# Reading a minibinder's interface with a ferritin-like protein

The target is a bacterial ferritin-like domain-containing protein, or one domain of it: MNNSSLSLQDLFLDGLADIYYAENQLVRALPKMAKAANNEDLKKGFQSHLKETEGHVKKVEKIFGIFGEKAKAKKCHAIVGLLAEADEMASENKGETTLDAALIAAAQKVEHYEIGTYGTLHEWAILLENESAADLLQTILDEERAANDALTDLAKSGCNAAATEWAEDDHSDRLRSNKSNRGRCVRMST

The starting design is a 65-residue minibinder: NKEEIKKILKKIYDIIYEELKETKKKQFAVYNAADIDYALGDYYFEKGDAYQDILNILDKEIKSL

The predicted pose of the binder on its target:
Amino acid sequence: MNNSSLSLQDLFLDGLADIYYAENQLVRALPKMAKAANNEDLKKGFQSHLKETEGHVKKVEKIFGIFGEKAKAKKCHAIVGLLAEADEMASENKGETTLDAALIAAAQKVEHYEIGTYGTLHEWAILLENESAADLLQTILDEERAANDALTDLAKSGCNAAATEWAEDDHSDRLRSNKSNRGRCVRMST
Amino acid sequence: NKEEIKKILKKIYDIIYEELKETKKKQFAVYNAADIDYALGDYYFEKGDAYQDILNILDKEIKSL
Repeated sequence: MNNSSLSLQDLFLDGLADIYYAENQLVRALPKMAKAANNEDLKKGFQSHLKETEGHVKKVEKIFGIFGEKAKAKKCHAIVGLLAEADEMASENKGETTLDAALIAAAQKVEHYEIGTYGTLHEWAILLENESAADLLQTILDEERAANDALTDLAKSGCNAAATEWAEDDHSDRLRSNKSNRGRCVRMST
Repeated sequence: NKEEIKKILKKIYDIIYEELKETKKKQFAVYNAADIDYALGDYYFEKGDAYQDILNILDKEIKSL
């Protein structure tokens, strides 16, 4: 019964410090992703989620306070890696029709990481019998799930299809006219 | 003595903690402006990060006493 080194509360607060770092990193990353995105609804999605993420920072600070602690950030290696991959994808697809698809892919990796993390923290808060912390974590979790669903909708509604447009344009031109289409993929018909 | 040093370090900690909170408030304001100044936002981010590093050092020293 006695844990002479670590308790569930210690583990919870350590995980909270980790995700607190991650949320602070996302506050800087989201405006840059919005600026980079081509699709206007995707831009608006990133900006909307920035406001939610700022709210998450404040809610996590409140959860620390419920446990009698000042908020502390602990370097989150997972978010560092995920954001490094996001930066690489954005750079490699800059100026390409694939950029928005790449941004959505990177953003959804982050959302799934957060969903897993907040789900775990929520269950631990329940086990610690802290309803106030659990309620705040549930609110955050619901927002992360909704953000991920919105990204899926944007991907399916056009952002992934836009990444294939040069192939469709070339194929369409080739089929429509022999003298006007000698390449693999050609200009869009728009 | 140790207790006096600990008290001084905690006071400094609280001062830096408030500076961090104010820096984040300014960062959030920059990113929520109609015309985002990304360089200014990055400035406040890096400034806040430096304050957090200092707080982590102070916390370690306080706990060692």

The site is mostly helical, running along target residues Y20 to K35 and L50 to E61, with a loop from K70 to A73 beside them. Two binder helices lie against it. All structures and binding changes here are computed, and none has been checked by experiment. Each mutant is compared with the template, meaning the best design so far.

## 1. A34→P

Binder A34 sits in a loop and makes no lasting contact with the target. Would you expect A34→P to give a stronger or weaker binder?

Neither, as predicted binding is comparable. Proline stays clear of the target too, and the loop apparently tolerates its rigidity. The template is unchanged.

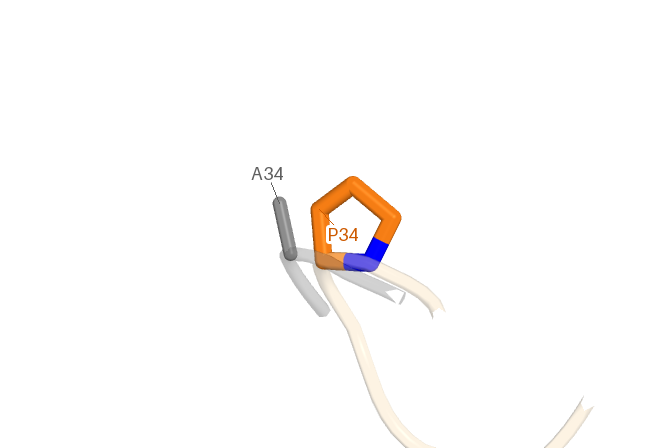
A34→P, with no target residue near enough to draw; close-ups show old side chains in gray, new ones in orange and target residues in blue. Each close-up shows one of several predicted models, with close polar atoms joined by dashes; some don't hold up in repeat predictions, and the text doesn't count them.

## 2. K24→D and F28→Y

In the binder's first helix, K24 hydrogen-bonds to target Y20 and forms a salt bridge with E61, while F28 rests on target V27, E54, V57 and K58. Should this mutant bind better or worse than the template?

Far worse, by prediction, and it is dropped. No reliable pose emerges. Aspartate could repel target E61 and the tyrosine hydroxyl could be awkward to bury, but the two effects cannot be separated here.

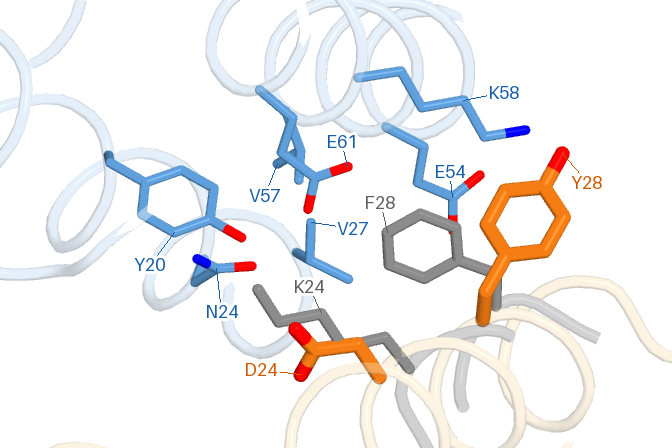
K24→D and F28→Y near target Y20, V27, E54, V57 and E61.

## 3. Y13→Q and F28→Q

Binder Y13, also in the first helix, only grazes target K70, whereas F28 covers the patch around target V27 and V57. How do two glutamines change binding?

They are predicted to erode it severely, so the template stays. The mutant's placement is uncertain. A polar amide plausibly covers the valines poorly, though losing Y13 may also matter.

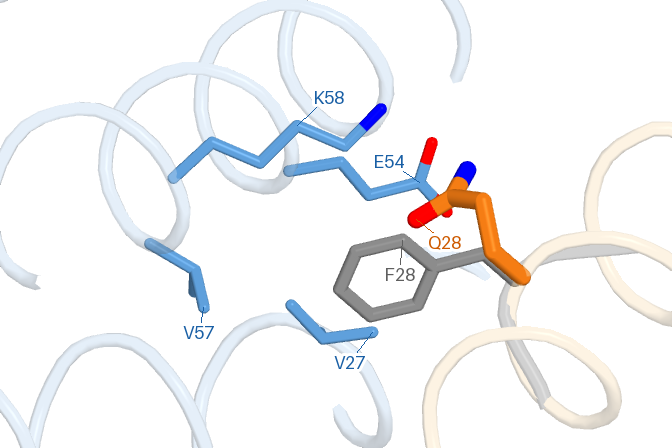
F28→Q laid onto the earlier design's pose, with target V27, E54, V57 and K58.

## 4. K24→Y and F28→K

Binder K24 pairs with target E61, and F28 lies over the target's valine patch. Would swapping the places of positive charge and aromatic ring strengthen the grip?

No, the predicted grip weakens, and the mutant is set aside. With no dependable pose, the cause is a guess: tyrosine cannot form the salt bridge, and lysine brings charge to a partly nonpolar surface.

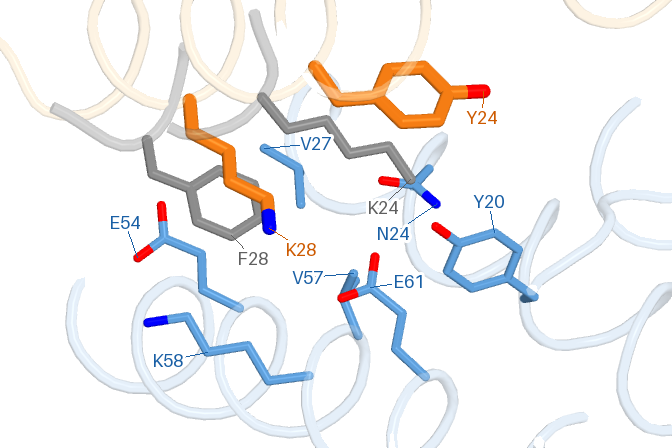
K24→Y and F28→K near target Y20, V27, V57, K58 and E61.

## 5. Q52→F

Binder Q52, in the second helix, touches target A73. With phenylalanine here, would the complex be more or less stable?

More stable, in the model, and this becomes the template. F52 keeps A73 and adds target Y20 and N24, while binder Y17 now packs against target A71. The ring probably fills space between the target's helix and loop that glutamine left open.

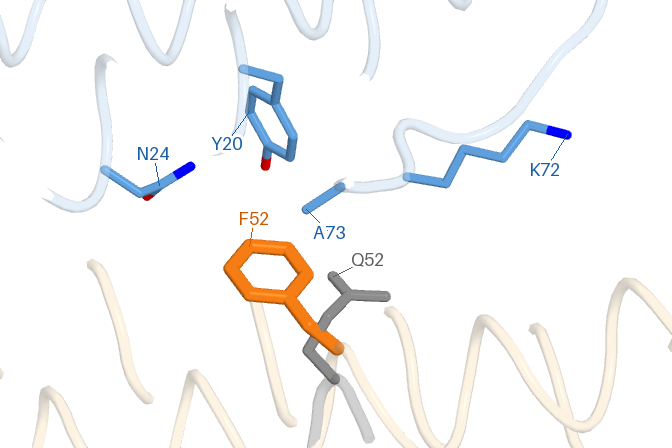
Q52→F among target Y20, N24, K72 and A73.

## 6. K25→E and N32→H

In the first helix, binder K25 has no persistent partner on the target, and N32 hydrogen-bonds to target E54. Do these substitutions favor or disfavor complex formation?

They are predicted to favor it, and both are carried forward. H32 retains the hydrogen bond and also lies against target K51 and E54. That added surface could explain the gain, but E25, although still out of contact, may contribute through overall charge.

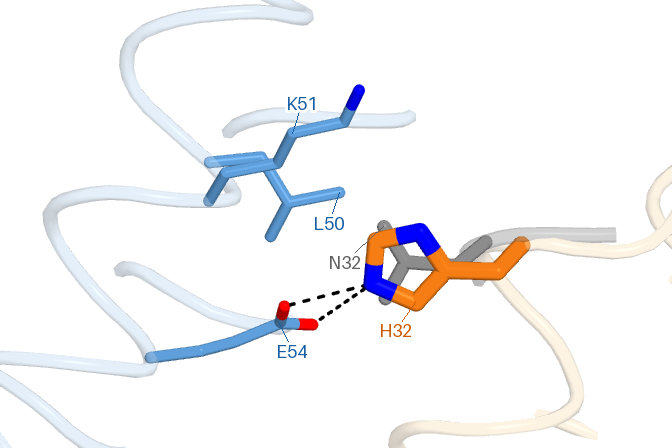
N32→H beside target L50, K51 and E54.

## 7. D42→N and F52→D

In the second helix, binder D42 now forms salt bridges with target R28 and K32, and F52 contacts target Y20, N24 and A73. Would you call the mutant a stronger or weaker binder?

Much weaker, by prediction, and neither substitution is kept. No convincing pose is found. Neutralizing position 42 and putting charge in place of a packed ring could each be costly.

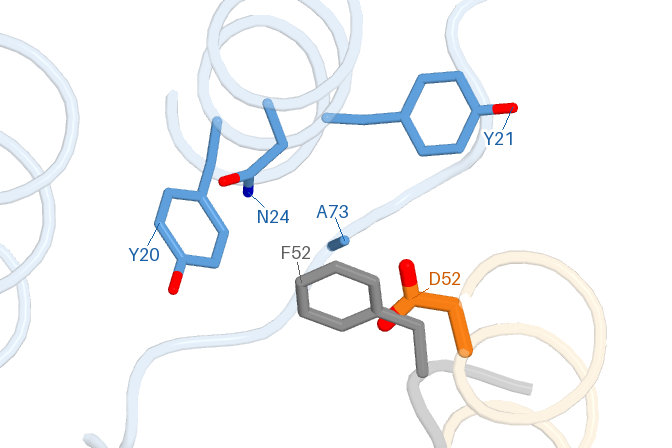
F52→D near target Y20, Y21, N24 and A73.

## 8. D42→R

Binder D42 faces the positive pair of target R28 and K32. Is arginine here expected to bind better or worse?

Far worse, with predicted binding dropping sharply, so D42 stays. The model cannot place the mutant with confidence. The likely cause is that a bulky positive side chain turns attraction into repulsion.

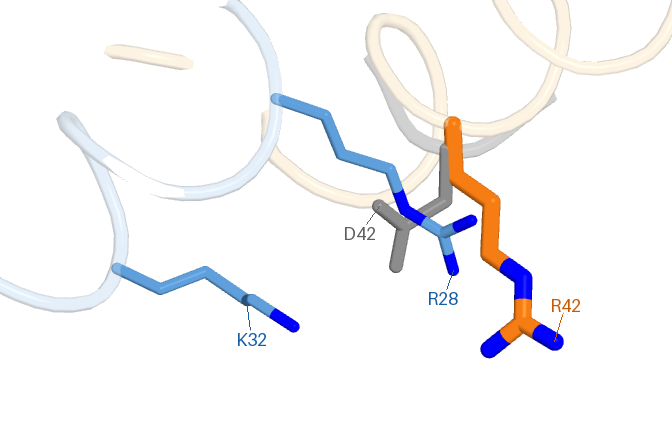
D42→R facing target R28 and K32.

## 9. F52→Q

Binder F52 sits against target Y20, N24 and A73. What does restoring the original glutamine do to binding?

It greatly erodes predicted binding, and F52 remains. No trustworthy pose results. The direction agrees with mutant 5, but lost packing alone does not explain the size, since the starting design docks with glutamine here.

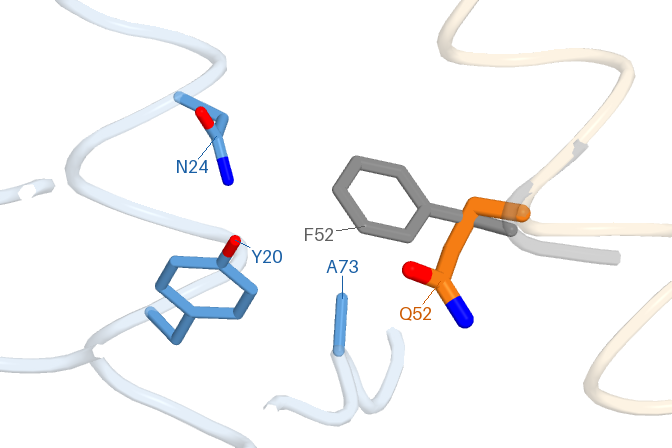
F52→Q near target Y20, N24 and A73.

## 10. Y17→V and F52→I

Binder Y17, in the first helix, lies on target K70 and A71 and hydrogen-bonds to the A71 backbone. F52 meets target Y20, N24 and A73. Would two branched aliphatic side chains tighten the grip?

No, the modelled grip is far weaker, and the template stands. The pose is unresolved. Valine cannot make tyrosine's hydrogen bond and isoleucine may fit differently from a flat ring, so either could be responsible.

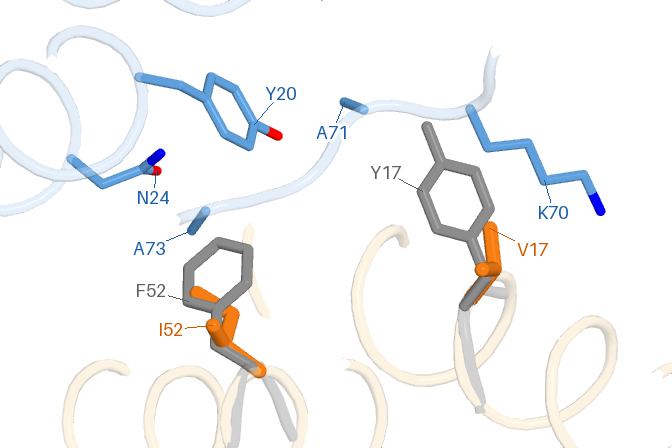
Y17→V and F52→I laid onto the earlier design's pose, with target Y20, N24, K70, A71 and A73.

## 11. F28→M and D49→E

In this template, binder F28 packs only on target E54, and D49, in the second helix, just brushes target Y21. Would these substitutions make the complex more or less stable?

More stable, as computed, and both enter the template. M28 reaches target V27, E54 and V57, and E49 hydrogen-bonds to target Q25. Binder K24 trades its bonds to target Y20 and E61 for contact with N24. Flexible methionine may suit the valines better, though the new hydrogen bond could equally account for the gain.

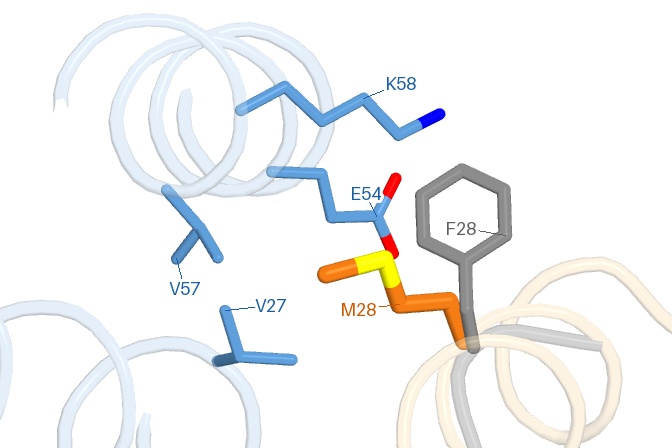
F28→M against target V27, E54, V57 and K58.

## 12. F52→A and K63→Q

Binder F52 contacts target Y20, N24 and A73, while K63, late in the second helix, sits near the like-charged target K72. Is complex formation favored or disfavored?

Neither, with the prediction about level, so the template is retained. Both new residues lack stable target contacts, and binder K24 shifts from packing on target N24 to bonding with Y20. Relief of repulsion may offset the lost ring, or alanine may simply be tolerated. Either way, the ring is dispensable in this mutant.

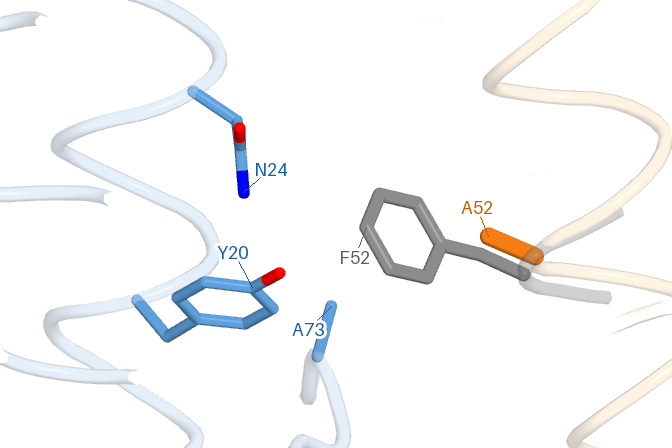
F52→A near target Y20, N24 and A73.

## 13. K24→D

Binder K24 currently packs against and hydrogen-bonds to target N24. Would aspartate give a stronger or weaker binder?

A much weaker one, according to the prediction, and K24 stays. D24 lies near the negative target E61. Binder Y13 loses contact with target K70, although E49 gains a hydrogen bond to target Y21. Repulsion is the likely problem, and this substitution might have been enough to undo mutant 2.

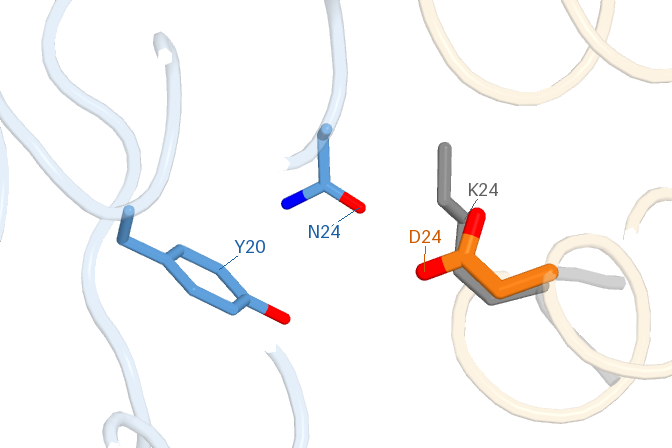
K24→D beside target Y20 and N24.

## 14. E49→N

Binder E49 hydrogen-bonds to target Q25. Should a shorter, neutral asparagine bind better or worse?

Better, as predicted binding improves, and this is the new template. N49 bonds to the same Q25, so the contacts do not explain the gain. A neutral amide may cost less than a carboxylate to withdraw from water.

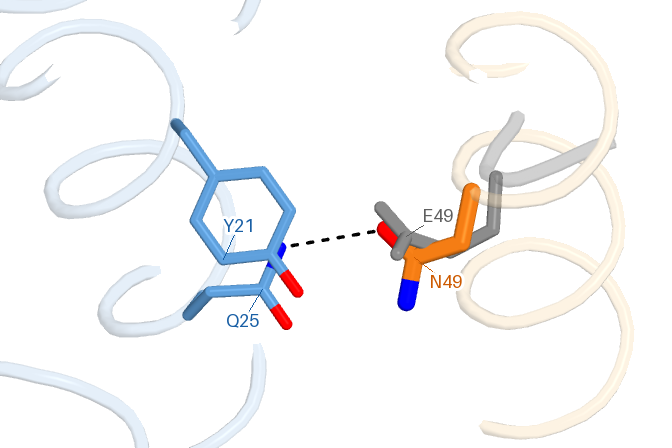
E49→N beside target Y21 and Q25.

## 15. F52→Y

Binder F52 now nestles among target Y20, Y21, N24 and A73. How does adding a hydroxyl change binding?

It erodes predicted binding, so phenylalanine is kept. Y52 hydrogen-bonds to target N24 and still touches Y20 and A73, but not Y21. Binder Y38 gains contact with target K32, while Y17 stops packing on target A71 and N49 loses its bond to target Q25. Accommodating the hydroxyl seems to disturb more than it adds.

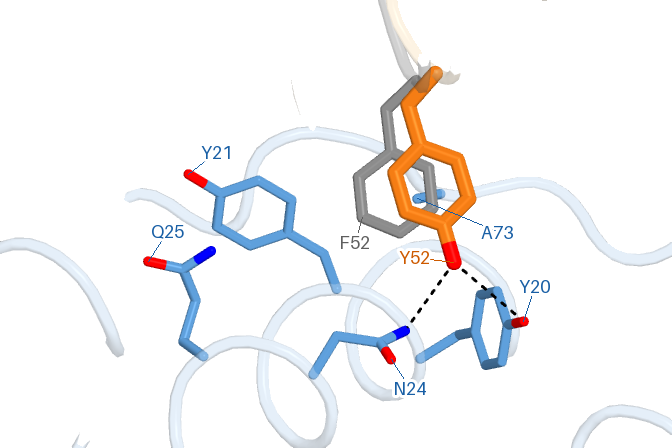
F52→Y among target Y20, Y21, N24, Q25 and A73.

## 16. F45→E and F52→W

Binder F45, in the second helix, lies on target Q25 and R28, and F52 on target Y20, Y21, N24 and A73. Would an acid and a larger ring strengthen the grip?

No, the predicted grip is far weaker, and the mutant is discarded. It has no reliable placement. Tryptophan may crowd its site, and glutamate gives up a broad packing face, but neither is tested alone.

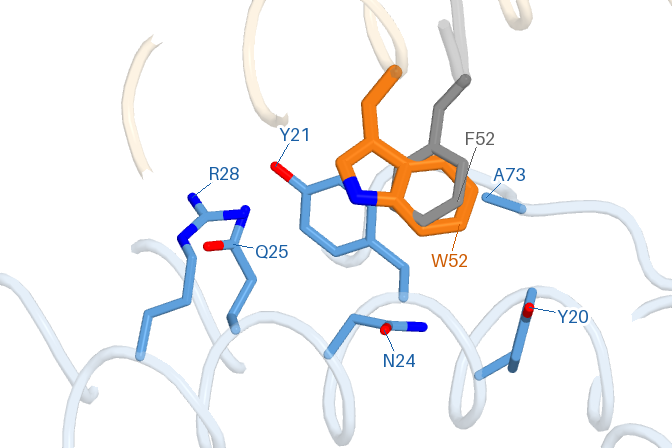
F52→W near target Y20, Y21, N24 and A73.

## 17. D42→I and D59→N

On the second helix, binder D42 pairs with target R28 and K32, and D59 with target K72. Would the complex be more or less stable without these acids?

Far less stable, by prediction, so both acids remain. The docking becomes uncertain. Neither replacement can form a salt bridge, which probably explains the loss, though each one's share is unknown.

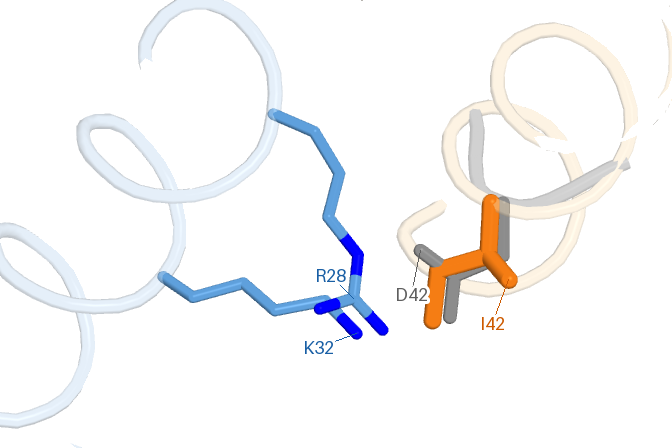
D42→I laid onto the earlier design's pose, with target R28 and K32.

## 18. Y17→W and F45→D

Binder Y17 packs on target K70 and A71 and bonds to the A71 backbone, while F45 covers target Q25 and R28. Do these substitutions favor complex formation?

They are predicted to disfavor it, and the template holds. W17 adds contact with target E61 but loses the backbone hydrogen bond. D45 touches target R28 and forms a salt bridge with it, but leaves Q25, and binder D59 now packs on target K72. The new contacts apparently fail to repay the losses.

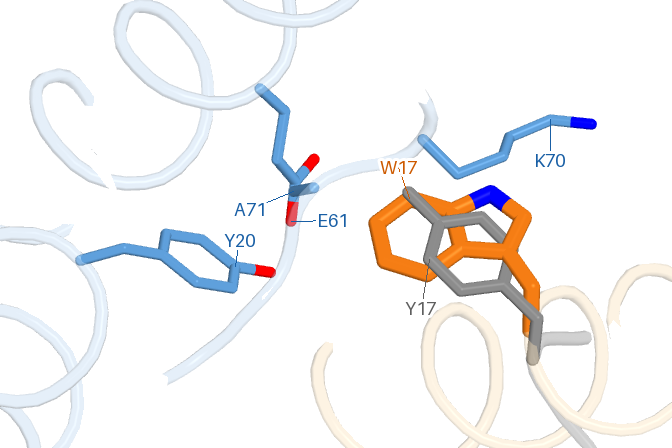
Y17→W near target Y20, E61, K70 and A71.

## What this target wants

The best design overall is mutant 14: NKEEIKKILKKIYDIIYEELKETKEKQMAVYHAADIDYALGDYYFEKGNAYFDILNILDKEIKSL

It differs from the start by K25→E, F28→M, N32→H, D49→N and Q52→F. Its predicted binding is far better, and its interface is modelled with confidence.

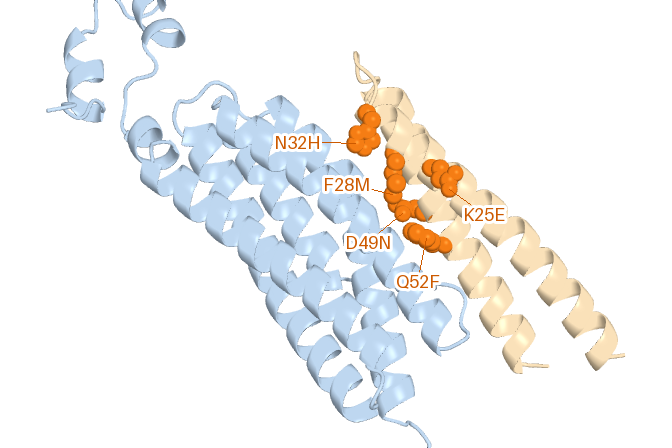
The final complex, with the target pale blue, the binder pale orange and side chains that differ from the start as orange spheres.

The predictions favor matching the target's charges. Binder position 42 prefers an acid facing target R28 and K32, and position 24 a lysine, which in the final model again reaches target Y20 and E61. Reversing either charge is very costly. Binder D14, K21 and D59 add salt bridges to target K70, E61 and K72, respectively, though none is tested alone.

For packing, the predictions favor phenylalanine at binder position 52, against target Y20, Y21, N24 and A73. Glutamine and tyrosine both do worse there, while alanine breaks even alongside K63→Q. Position 28 appears to suit a nonpolar side chain such as methionine over target V27 and V57, although it is only ever changed with a second substitution. Binder Y31, Y38 and F45 cover the target helix from Q25 to K35.

The favored hydrogen bonds run from binder Y17 to the target A71 backbone, H32 to target E54, and N49 to target Q25, with N56 reaching the target A73 backbone. The predictions argue against like charges at positions 24 and 42 and, more tentatively, against polar groups at 28 or 52 and replacing the rings at 17 and 45.